Q: The target is aromatic-L-amino-acid decarboxylase from Onchocercidae.

Target sequence: MVDLAKNFEAFIQEDQLLELFVPRTLGMVCFRLKDSTNEMNEELNRRINEDRRIHLVASVVHGIYFIRFAVCSTLTTYEDIKQAHSIIHNFAKDIRRDAKKILK

Starting minibinder: SLKAKKVRKILKEFKKDLKKAYKNDDEKGYKKAFKSAKKKILKEFPNIKSIKGLDIGLSSVQAAAVSIMQGIGGAKKKLDKAENKLVDFIEN

All the structures and outcomes here are model predictions, and none comes from an experiment.

The first mutant is Q62E. The binder's Q62, in helix 3, hydrogen-bonds to the backbone of target H62 and rests against target I64. What happens when it becomes an acid?

A: It is a large predicted loss, and the binder no longer has a reliable placement. Glutamate keeps the shape of glutamine but cannot donate a hydrogen bond, so the amide may be what this target loop needs.

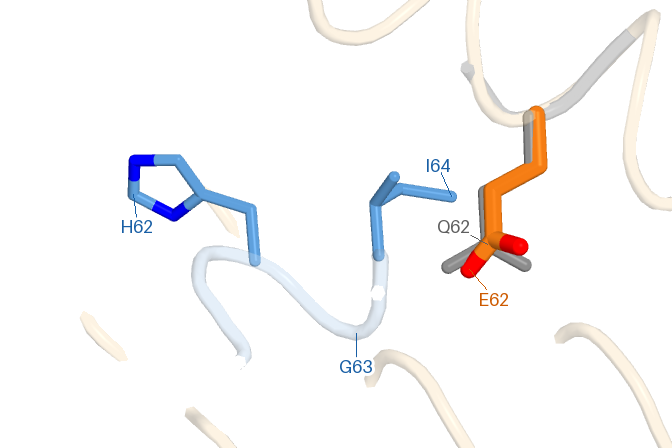
Q62E, laid onto the earlier design's pose, near target H62, G63 and I64, with the old side chain gray, the new one orange and target residues blue. In every panel, a dashed line is a polar contact in that particular model; the discussion ignores those that don't recur across predictions.

Q: What about D55A? The binder's D55, also in helix 3, only grazes target T37.

A: This mutant ranks lower than the starting design. Alanine still grazes T37, while the binder's A63 loses its contact with target I64. The aspartate may help position the helix, though its own contacts don't explain the result.

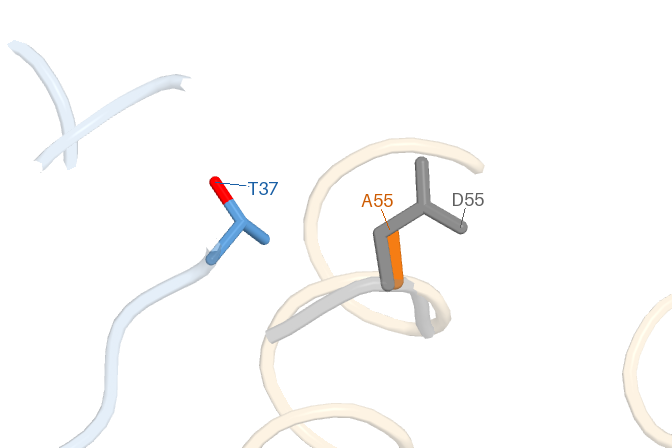
D55A beside target T37.

Q: Q62I puts a branched hydrophobic side chain where glutamine meets the target's H62 backbone and I64. How does it fare?

A: It is predicted to bind far more weakly, with no trustworthy pose. Isoleucine might seem a good partner for target I64, but like glutamate it has no side-chain donor to offer the backbone.

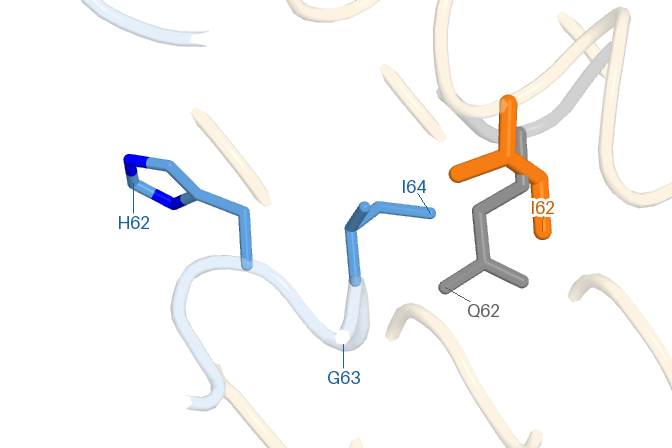
Q62I with target H62, G63 and I64.

Q: G53I/Q62Y/V66Y enlarges three residues of helix 3. G53 lightly touches target L103, Q62 holds the target's H62 backbone and I64, and V66 lies against H62. What is the result?

A: The mutant comes out far behind in the prediction, and its position on the target is uncertain. Losing Q62 could be enough, given the single substitutions there, but crowding from the other two cannot be excluded.

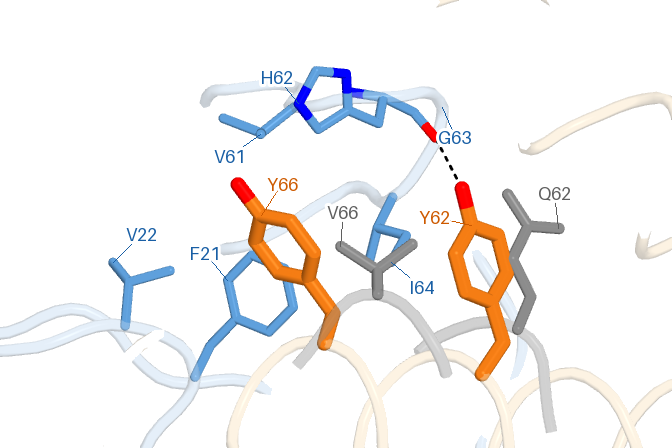
V66Y and Q62Y among target F21, V22, V61, H62, G63 and I64.

Q: And Y30R/K49I/K52F? The binder's Y30, in helix 2, hydrogen-bonds to target H62 and covers H62 and G63. K49 is in a loop with no lasting target contact, and K52, in helix 3, leans on target M40 and I102.

A: Together they are predicted to be very harmful, and no dependable complex emerges. Removing the tyrosine ring from target H62 is a plausible cause, but this mutant cannot separate the three substitutions.

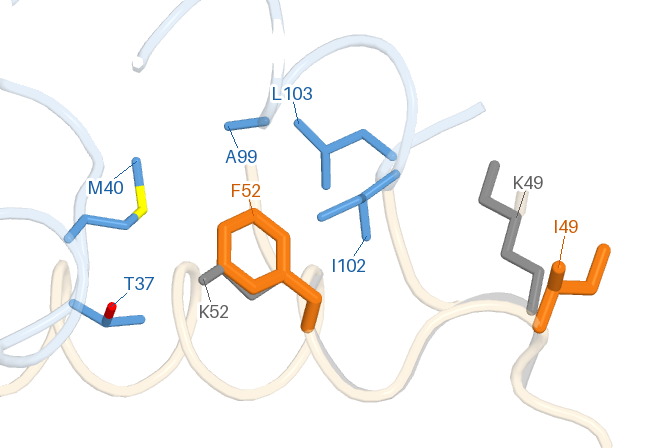
K52F and K49I, laid onto the earlier design's pose, near target T37, M40, A99, I102 and L103.

Q: The binder's K78, in helix 4, brushes target E19 and L20. What does K78R do?

A: It is predicted to be harmless, ranking about level with the starting design, and is not kept. Arginine hydrogen-bonds to the backbone of target L20, and the binder's V66 and I72 pick up target F21 and V22, respectively. These contacts at the rim apparently add little.

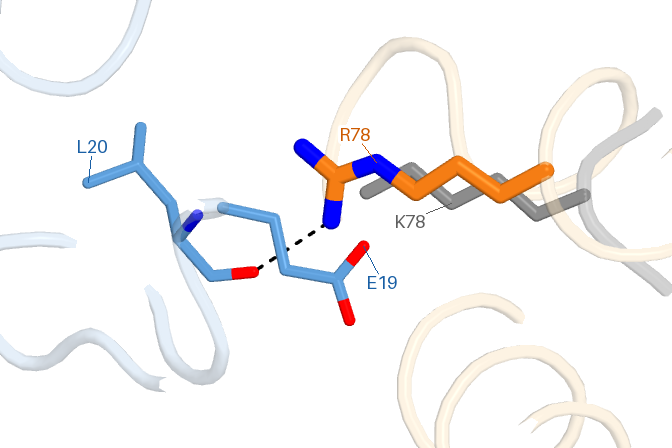
K78R with target E19 and L20.

Q: Q62W places an indole where glutamine bonds to the target's H62 backbone and touches I64. How does that compare?

A: It ranks far lower, again without a credible binding pose. Tryptophan does have a hydrogen-bond donor, but on a large, rigid ring. The site probably needs a donor with glutamine's reach and slim shape, which none of the replacements provides.

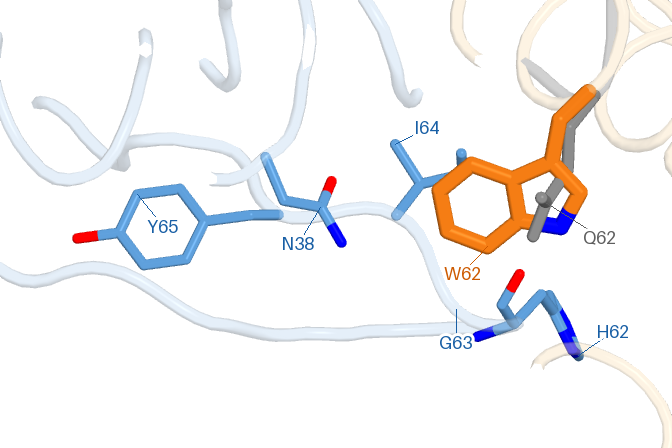
Q62W, laid onto the earlier design's pose, near target N38, H62, G63, I64 and Y65.

Q: Q70N shortens a helix 3 residue that has only a glancing contact with target H62. Does it matter?

A: The substitution is a predicted loss. Asparagine touches H62 just as lightly, so the contacts offer no explanation. Asparagine is generally less favorable in a helix than glutamine, which may contribute.

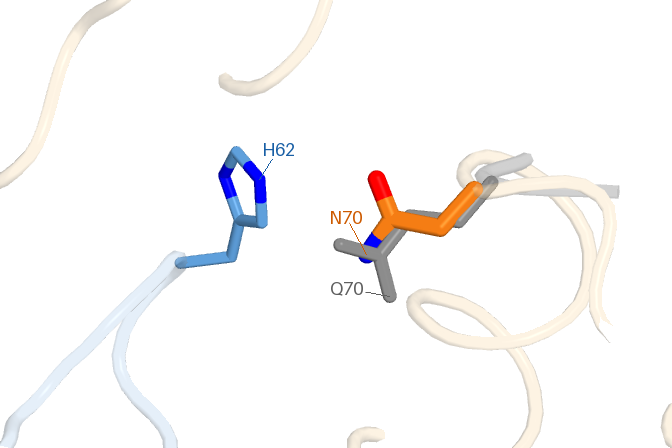
Q70N beside target H62.

Q: The binder's I56, in helix 3, nestles among target D35, T37, M40 and L103. What comes of I56Q?

A: The mutant is predicted to bind much more weakly, and the model cannot settle on where it sits. Target M40 and L103 offer a hydrophobic surface, where a polar amide would likely give up water without finding good partners.

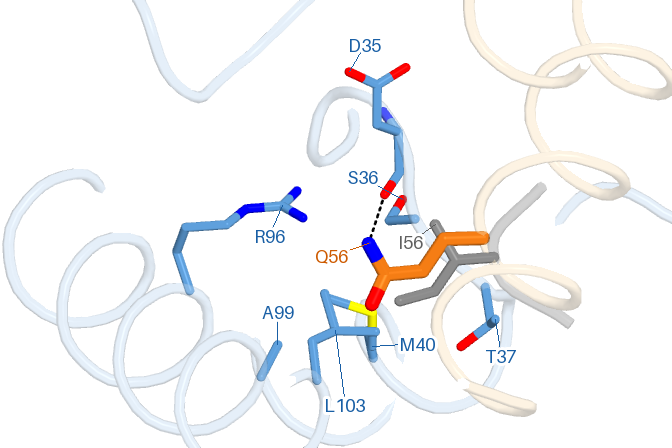
I56Q among target D35, S36, T37, M40, R96, A99 and L103.

Q: Next is E27Q/K52Y/A63G. The binder's E27, in helix 2, hydrogen-bonds to the backbone of target H62 and G63. K52 lies on target M40 and I102, and A63, in helix 3, touches target I64. Where does it land?

A: It comes out behind in the prediction, so the starting design remains the running best. Q27 and G63 in the binder barely reach their former partners, and Y52 rests on target L103. The binder's S60 gains a hydrogen bond to target D35, but Q62 loses its backbone bond. A looser hold on the target's H62 loop may be responsible, though no one substitution can be blamed.

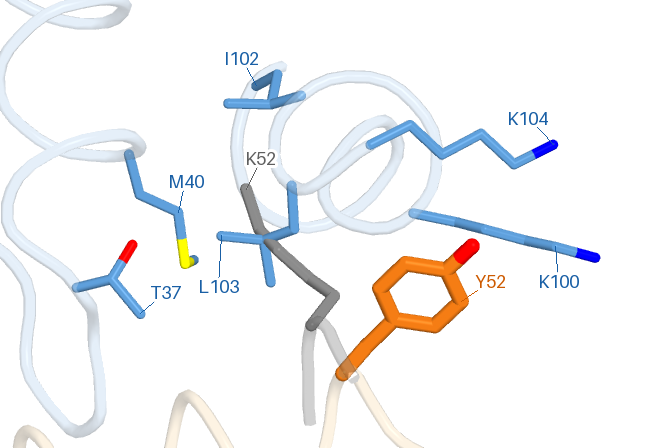
K52Y near target T37, M40, K100, I102, L103 and K104.

Q: A63V adds two methyl groups to the binder residue that touches target I64. What is the effect?

A: It is a predicted gain, and this mutant becomes the running best. Valine keeps I64 and also reaches target F21, probably filling hydrophobic space that alanine leaves open. The binder's S60 gains a hydrogen bond to target D35, while its S59 and I72 ease away from target T37 and P23, respectively.

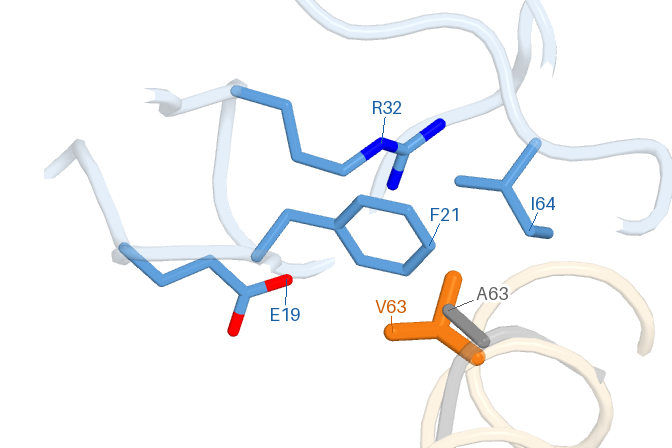
A63V with target E19, F21, R32 and I64.

Q: On that background comes S50D/S59N/F89L. The binder's loop residue S50 skims target L103, S59 in helix 3 skims target S36 and T37, and F89 in helix 4 makes no steady target contact. How does it rank?

A: The prediction is essentially unchanged, and the substitutions are not carried forward. N59 hydrogen-bonds to target R32 and N38 and sits against S36 and T37, while D50 and L89 make no new contacts. However, the binder's K52 loses target I102 and S60 loses its bond to target D35, so the changes may cancel.

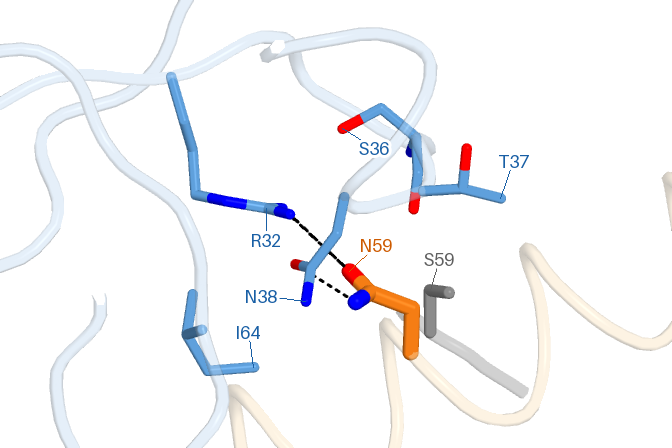
S59N among target R32, S36, T37, N38 and I64.

Q: What about K52F alone? In the running best, the binder's K52 lies against target I102.

A: The mutant is predicted to bind more tightly and becomes the running best. Phenylalanine spreads over target M40, A99, I102 and L103, a hydrophobic patch on two helices that likely suits a ring better than a charged chain. The earlier loss with Y30R/K49I/K52F therefore probably stems from the accompanying substitutions.

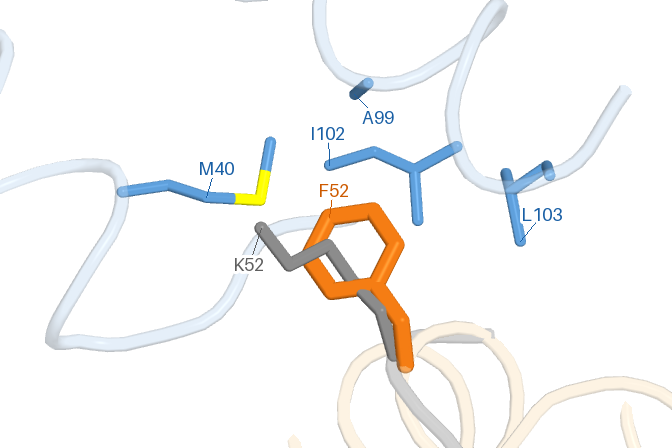
K52F with target M40, A99, I102 and L103.

Q: Now take E13K/S59Y/S60N. The binder's E13, in helix 1, has no lasting target contact. S59 just reaches target S36 and T37, and S60 hydrogen-bonds to target D35. What happens?

A: This mutant comes out ahead in the prediction, and all three substitutions join the running best. Y59 lies along target T37, N38 and I64 and hydrogen-bonds to N38. N60 keeps the bond to D35, and K13 stays off the interface. The binder's F52 also gains target T37, V63 gains target R32, and I56 trades target M40 for S36. The tyrosine's broad contact is a plausible source of the gain, but nothing isolates it.

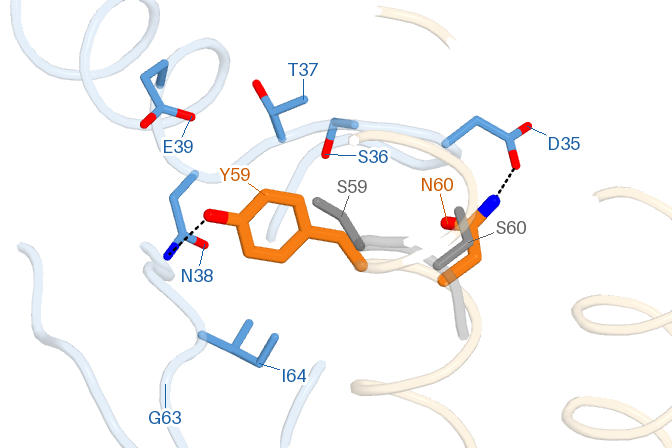
S59Y and S60N near target D35, S36, T37, N38, E39, G63 and I64.

Q: V63A restores alanine where the binder's valine now touches target F21, R32 and I64. How does it do in this setting?

A: It is predicted to be harmful, so valine stays. Alanine retains only I64. This mirrors the earlier substitution and supports the idea that reaching toward target F21 is useful.

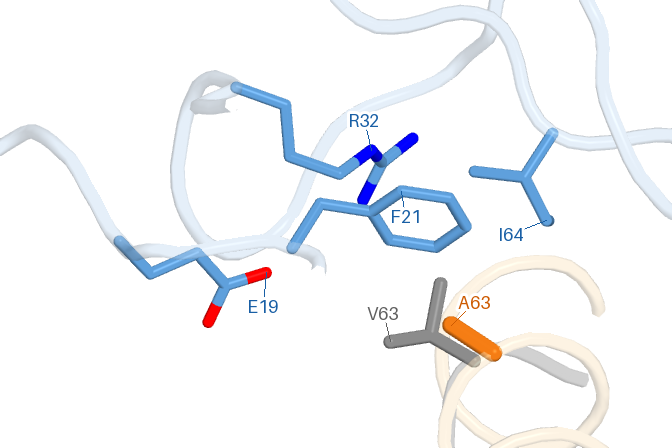
V63A with target E19, F21, R32 and I64.

Q: Y22F removes the hydroxyl from a helix 1 residue that sits against target H62. What does that do?

A: It ranks neither clearly higher nor lower, and the running best keeps tyrosine. Phenylalanine makes the same contact with H62, suggesting that the hydroxyl contributes little.

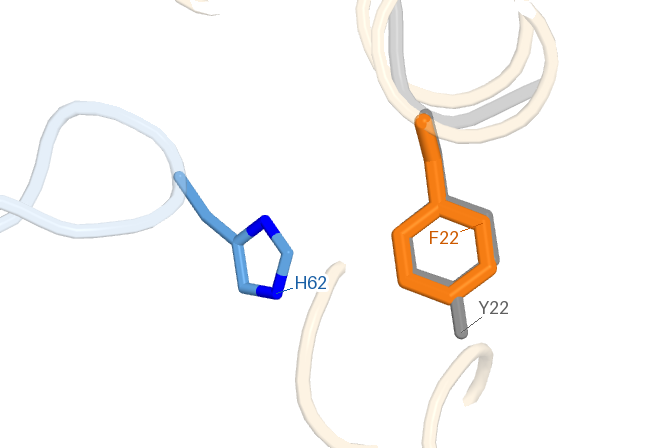
Y22F beside target H62.

Q: Which design is best overall?

A: It is the one carrying E13K/K52F/S59Y/S60N/A63V, which ranks far higher than the starting design and has a confidently predicted interface.

Final sequence: SLKAKKVRKILKKFKKDLKKAYKNDDEKGYKKAFKSAKKKILKEFPNIKSIFGLDIGLYNVQVAAVSIMQGIGGAKKKLDKAENKLVDFIEN

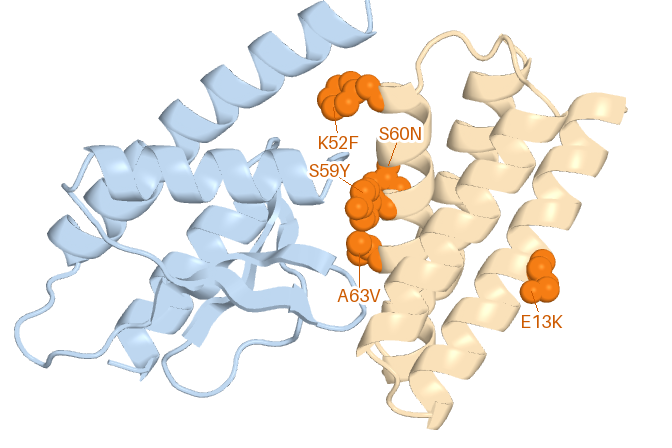
The final complex, with the target pale blue, the binder pale orange and the side chains that differ from the start shown as orange spheres.

Q: What does this target want from a binder?

A: The predictions favor a close hold on the target loop containing H62 and G63. Glutamine at binder position 62 bonds to its backbone, and every replacement tried brings a large predicted loss. The binder's E27 and Y30 add hydrogen bonds there, though neither is tested alone. V66 also touches the histidine, as does position 22, where either tyrosine or phenylalanine serves.

They also favor hydrophobic side chains along binder helix 3: phenylalanine at 52 over target M40, A99, I102 and L103, isoleucine at 56, and valine at 63 against target F21 and I64. The binder's Y59 and N60, favored only as part of a group, hydrogen-bond to target N38 and D35, respectively. Its K78 and K85 form salt bridges with target E19 and D35, respectively.

The predictions argue against acidic, branched or aromatic residues at binder position 62, a polar amide at 56, and shrinking 63. Even the lightly engaged D55 and Q70 rank higher than their shorter replacements, and extra hydrogen bonds, as with K78R, do not by themselves bring a predicted gain.